Side-chain swaps in a minibinder against a MarR family regulator

The target was a DNA-binding transcriptional regulator of the MarR family, from Actinomycetes: MHQTDEAATQTAEAHVIPLREMLCLALHRASRAMTAQYRPLLAAHGITYPQYLVIALLHQEGTLTVGGVGDELGLESSTLSPLLSRLAERGLVTRTRSTDDERRVEVSLTAEGRELGEQLEVVPFQVCQATGLTPTQAREVVAQLSGLVDQLERAAAV

The starting design was a minibinder of 93 residues: SNAELKKIEDKKFGGIPARVAYFETEEYFIRISVFNMKNGKLLAFLIVSRKSEPPGKRKFRSNYLEYPRSTPFKEIVEEMLKYVPEVIEKLNR

The site centred on a target helix bearing the acidic E118 and E121, the polar Q119, Q126 and Q129, and the hydrophobic V122 and F125. The binder laid its strands against this helix and extended a loop to target H59, Q60 and E61. All structures and outcomes here were computed, and none was measured.

The first mutant carried P55Y, at a binder loop proline that grazed target R114. On this prediction, the swap would leave binding about where it was. The tyrosine rested against R114, but covering more of that flexible side chain apparently added little. The starting design remained the running best.

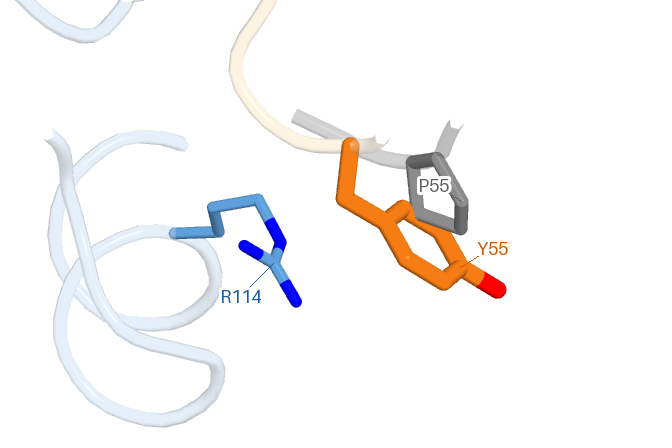
P55Y beside target R114, with the old side chain in gray, the new one in orange and the target in blue. Dashes in these pictures mark polar contacts in a single prediction; only those that persist from model to model count as bonds in the text.

G14N replaced a loop glycine whose backbone hydrogen-bonded to target Q119. As far as predicted binding went, the swap was beneficial. The asparagine kept that link and added hydrogen bonds to target H45, Q126 and the backbone of L41, while binder N39 and E66 settled against target Q129 and P135. A short amide that both donates and accepts hydrogen bonds probably suited this polar niche. The mutant became the running best.

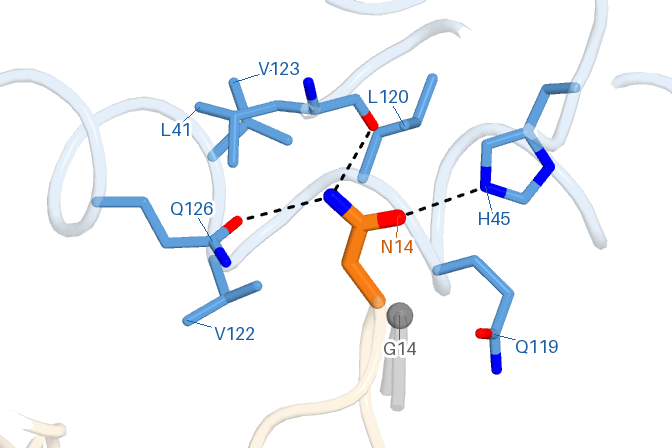
G14N among target L41, H45, Q119 and Q126.

R31K/K59Q/E66Q changed a strand arginine paired with target E121, a loop lysine hydrogen-bonded to target H59 and Q60, and a strand glutamate lying on target P135. Set against the running best, the mutant was predicted to bind about equally. Binder K31 paired with both E118 and E121, and Q59 kept the backbone bonds, but Q66 left P135 and some packing on target V122 and Q129 was lost. Gains and losses may have cancelled, and the swaps were not kept.

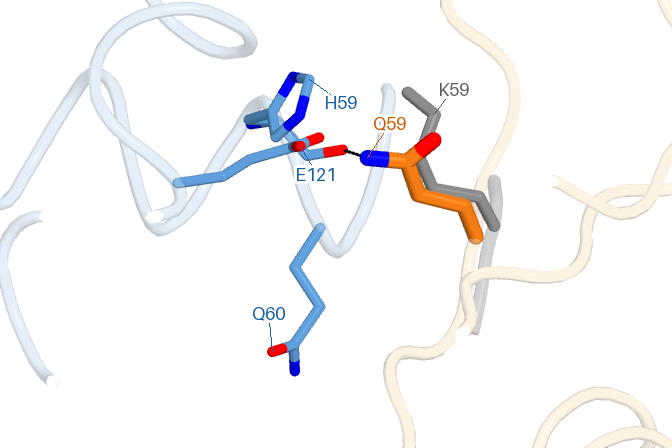
K59Q with target H59 and Q60.

N14Y/R31Q/K57N altered the hydrogen-bonding asparagine, the arginine paired with target E121, and a loop lysine that brushed target G62. The modelled interface was plausibly far less stable, and the mutant was set aside. The binder could not be placed reliably, so its new contacts were unknown. Loss of the asparagine's bonds or of the salt bridge could have been responsible, but no single swap could be blamed.

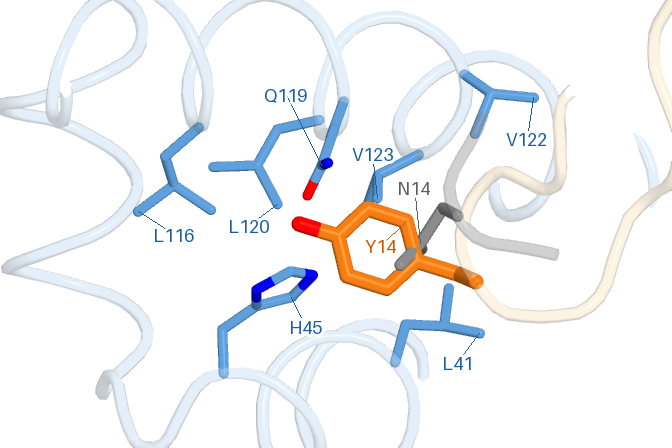
N14Y with target L41, H45, Q119 and V123.

N63D changed a strand asparagine that had no lasting contact with the target. The mutant was expected to be about as good a binder as the running best, which stayed in place. The aspartate found no partner either, so its charge was probably too distant to matter.

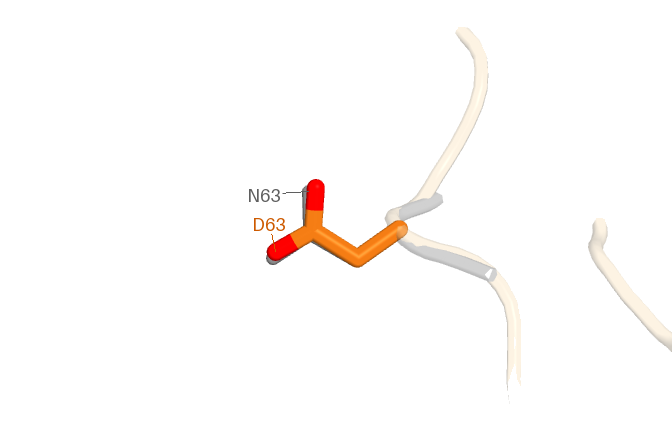
N63D, with no target residue near enough to be drawn.

L43I exchanged a strand leucine resting on target F125 for its isomer. With it in place, computed binding was about the same as for the running best, and the leucine was retained. Isoleucine also met the ring, which suggested that either branching pattern could supply the hydrophobic surface.

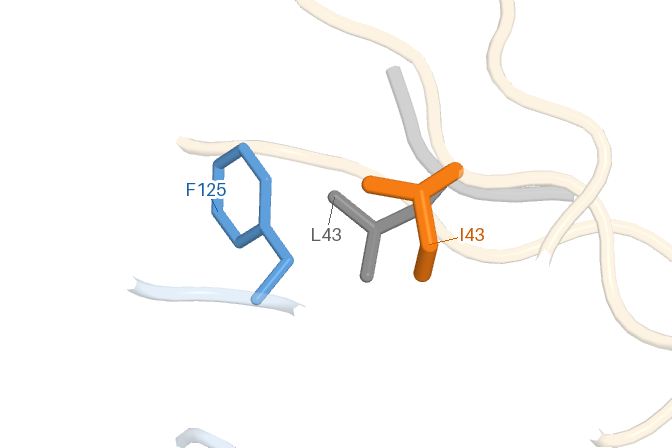
L43I beside target F125.

N39Y replaced a loop asparagine that lay against target Q129 and hydrogen-bonded to it. By the prediction, this would make no real difference to binding. The tyrosine kept the packing without the hydrogen bond, so that bond was perhaps worth little or was offset by the larger ring. The swap was not carried forward.

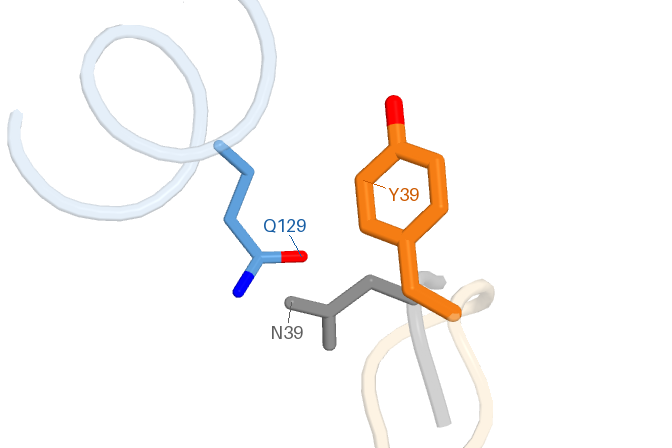
N39Y beside target Q129.

F13R/F35V/F60K replaced three binder phenylalanines. On the strands, F13 had touched target E118 and V122, and F35 had touched V122, while F60 in the loop had no steady partner. For predicted binding, the combination was strongly beneficial, and it became the running best. Binder R13 formed a salt bridge with E118 and still reached V122, which V35 only skimmed. Binder K60 took over from K59 the bonds to the backbone of target H59 and Q60, and binder R61 gained a salt bridge with target E61. Better charge pairing and a shifted loop were likely reasons, although no swap was tested alone.

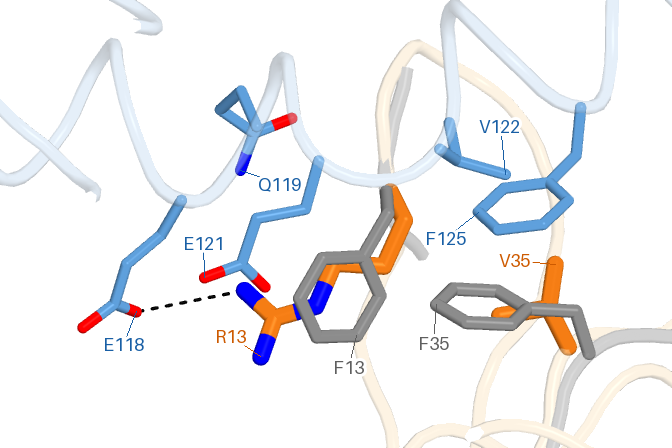
F13R and F35V with target E118, Q119, E121, V122 and F125.

N14Y/P55V/K60T changed three loop residues: the asparagine bonded to target L41, H45, Q119 and Q126, the proline now resting on target R114, and the lysine holding target H59 and Q60. Compared with the running best, the mutant was predicted to bind far more weakly, and it was dropped. Binder Y14 lay against target H45, Q119, L120, V122 and V123 but made none of the asparagine's hydrogen bonds. Binder T60 kept the backbone bonds without packing on H59, and V55 made a backbone bond to R114. Both mutants containing N14Y had fared badly, which suggested, without proving, that bulk could not replace the polar network.

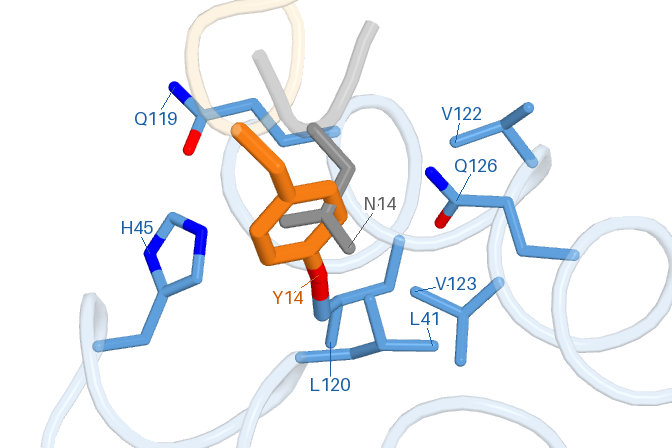
N14Y among target H45, Q119, L120, V122, V123 and Q126.

V35F/F45L altered neighbouring strands, where the valine scarcely reached target V122 and the phenylalanine covered target E121, V122 and F125. The modelled interface was plausibly more stable, and the mutant became the running best. The restored F35 packed against V122, as binder I16 now did again, while L45 confined itself to F125. A large side chain beside a smaller one may have fitted the helix better in this order, though the two contributions were not separated.

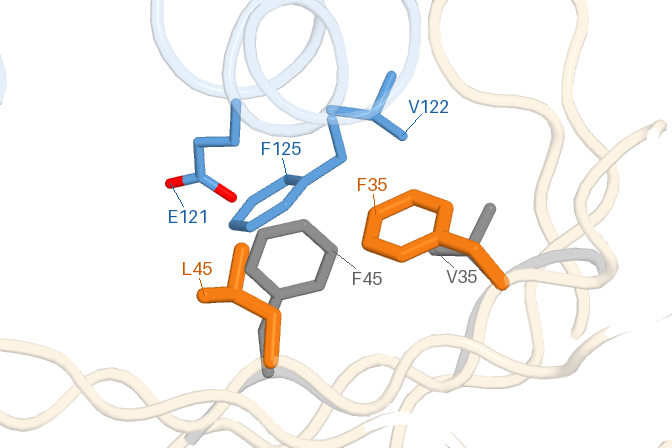
V35F and F45L with target E121, V122 and F125.

K57R/E66D conserved the charges of a loop lysine lying on target T63 and the glutamate on target P135. The mutant was computed to be about as good a binder as the running best and was not adopted. Binder R57 stayed on T63 and added a salt bridge with target E106, whereas the shorter D66 lost P135. The two changes may have balanced, or both may have been minor.

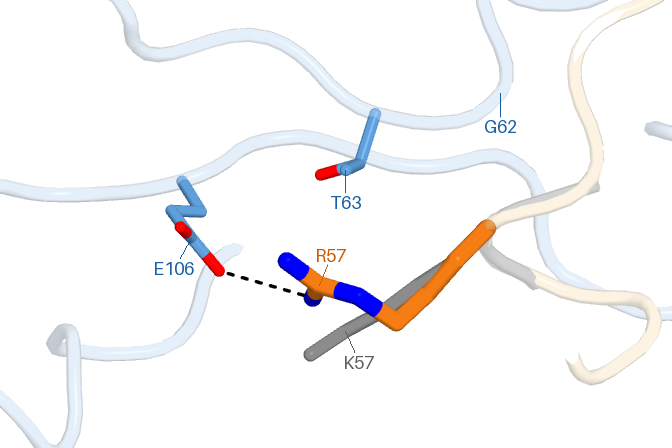
K57R with target G62, T63 and E106.

L45I/G56H changed the leucine on target F125 and a loop glycine in glancing contact with target G62, T63, S108, L109 and R114. With both in place, predicted binding roughly matched that of the running best, which stood. Binder I45 still met F125, and H56 lay on S108 with a backbone bond to T63. However, binder I16 and K57 lost their packing on target V122 and T63, possibly offsetting the gain.

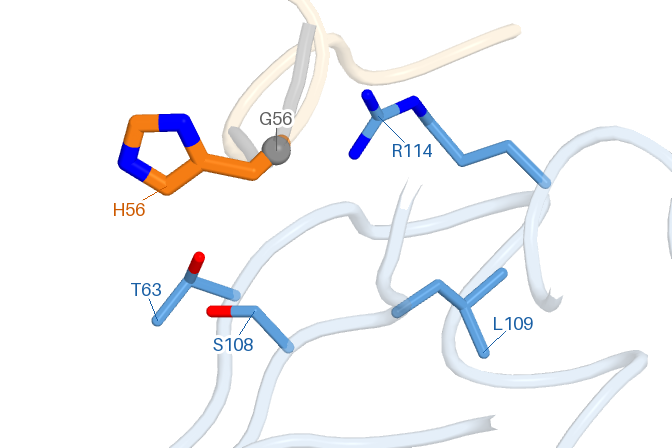
G56H with target T63, S108, L109 and R114.

K12I/P55D/Y64V replaced a strand lysine that brushed target Q119, the proline on target R114, and a strand tyrosine that covered target F125 and P135 and hydrogen-bonded to R139. On this prediction, the swaps would leave binding much the same, and they were not kept. Binder I12 remained marginal, D55 formed a salt bridge with R114, and V64 retained only F125. The new charge pair may have compensated for the tyrosine's lost reach.

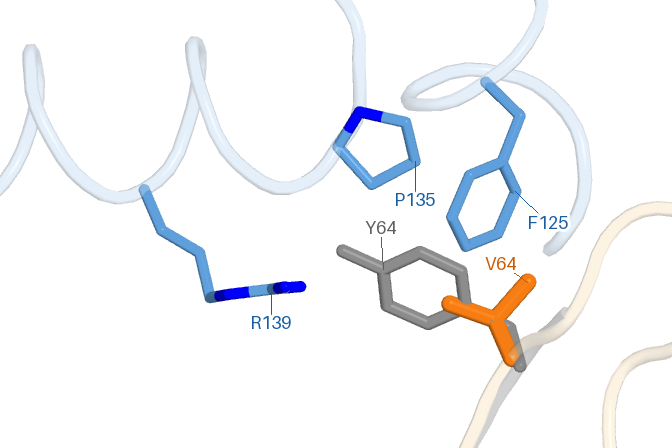
Y64V with target F125, P135 and R139.

R13F/L43I/K60T changed the arginine paired with target E118, a leucine on target F125, and the lysine at target H59 and Q60. As far as computed binding went, the set was neutral, and the running best was unchanged. Binder F13 lay across target E118, Q119 and V122, while binder K11 took up a salt bridge with E118. Binder I43 stayed on F125, and T60 kept the backbone bonds. Neither R13 nor K60 therefore seemed indispensable, perhaps because other residues could supply their main interactions.

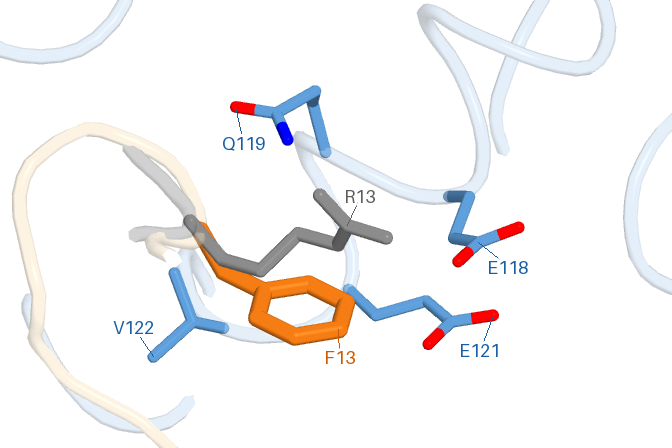
R13F with target E118, Q119, E121 and V122.

K12Q/N39L/K59R altered the lysine near target Q119, the asparagine bonded to target Q129, and a loop lysine resting on target E61. The mutant and the running best were predicted to bind about equally, so the swaps were left out. Binder Q12 made a backbone bond to Q119, and R59 stayed on E61. Binder L39 largely withdrew from Q129, but its neighbour K38 gained a backbone bond there. These peripheral contacts appeared to be readily traded.

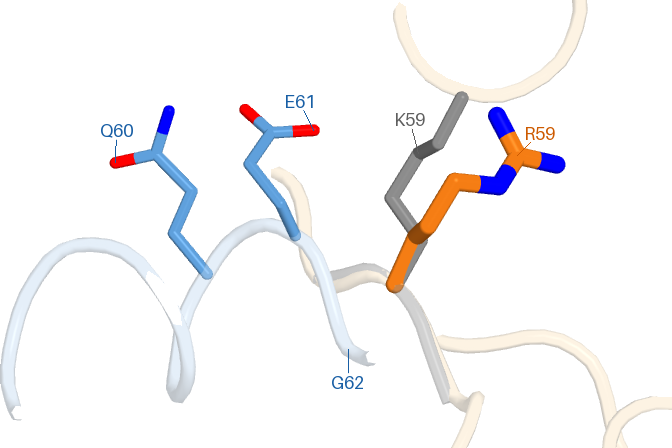
K59R with target Q60, E61 and G62.

The best design overall carried F13R/G14N/F45L/F60K, with F35 back as it began. Its interface was modelled with confidence, and it was predicted to bind far better than the start: SNAELKKIEDKKRNGIPARVAYFETEEYFIRISVFNMKNGKLLALLIVSRKSEPPGKRKKRSNYLEYPRSTPFKEIVEEMLKYVPEVIEKLNR

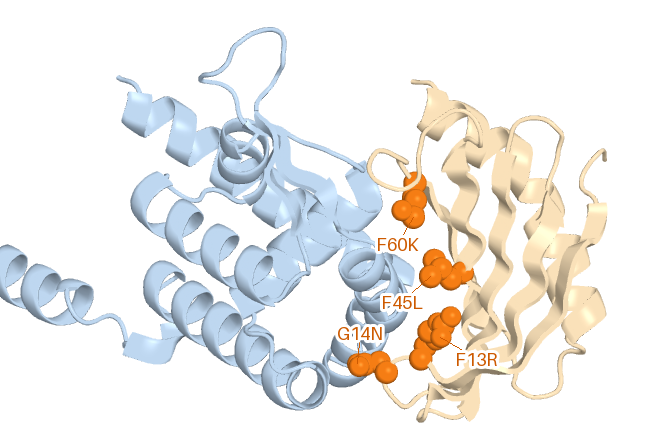
The whole final complex, with the target in pale blue, the binder in pale orange and the side chains that differ from the start as orange spheres.

Against this target, the predictions most clearly favored asparagine at binder position 14, hydrogen-bonded to target L41, H45, Q119 and Q126. They also favored hydrophobic cover for target V122 and F125, supplied by binder I16, F35, M37 and Y64, with leucine or isoleucine at 43 and 45. Around that patch, the favored design had basic residues at binder positions 13, 31 and 61 facing target E118, E121 and E61. Its loop held the backbone of target H59 and Q60 through position 60, where lysine or threonine made bonds that phenylalanine had not. Extra contacts from binder positions 55 to 57 brought no net predicted gain. The main thing to avoid appeared to be tyrosine at position 14, which was present in both large predicted losses, though always alongside other swaps.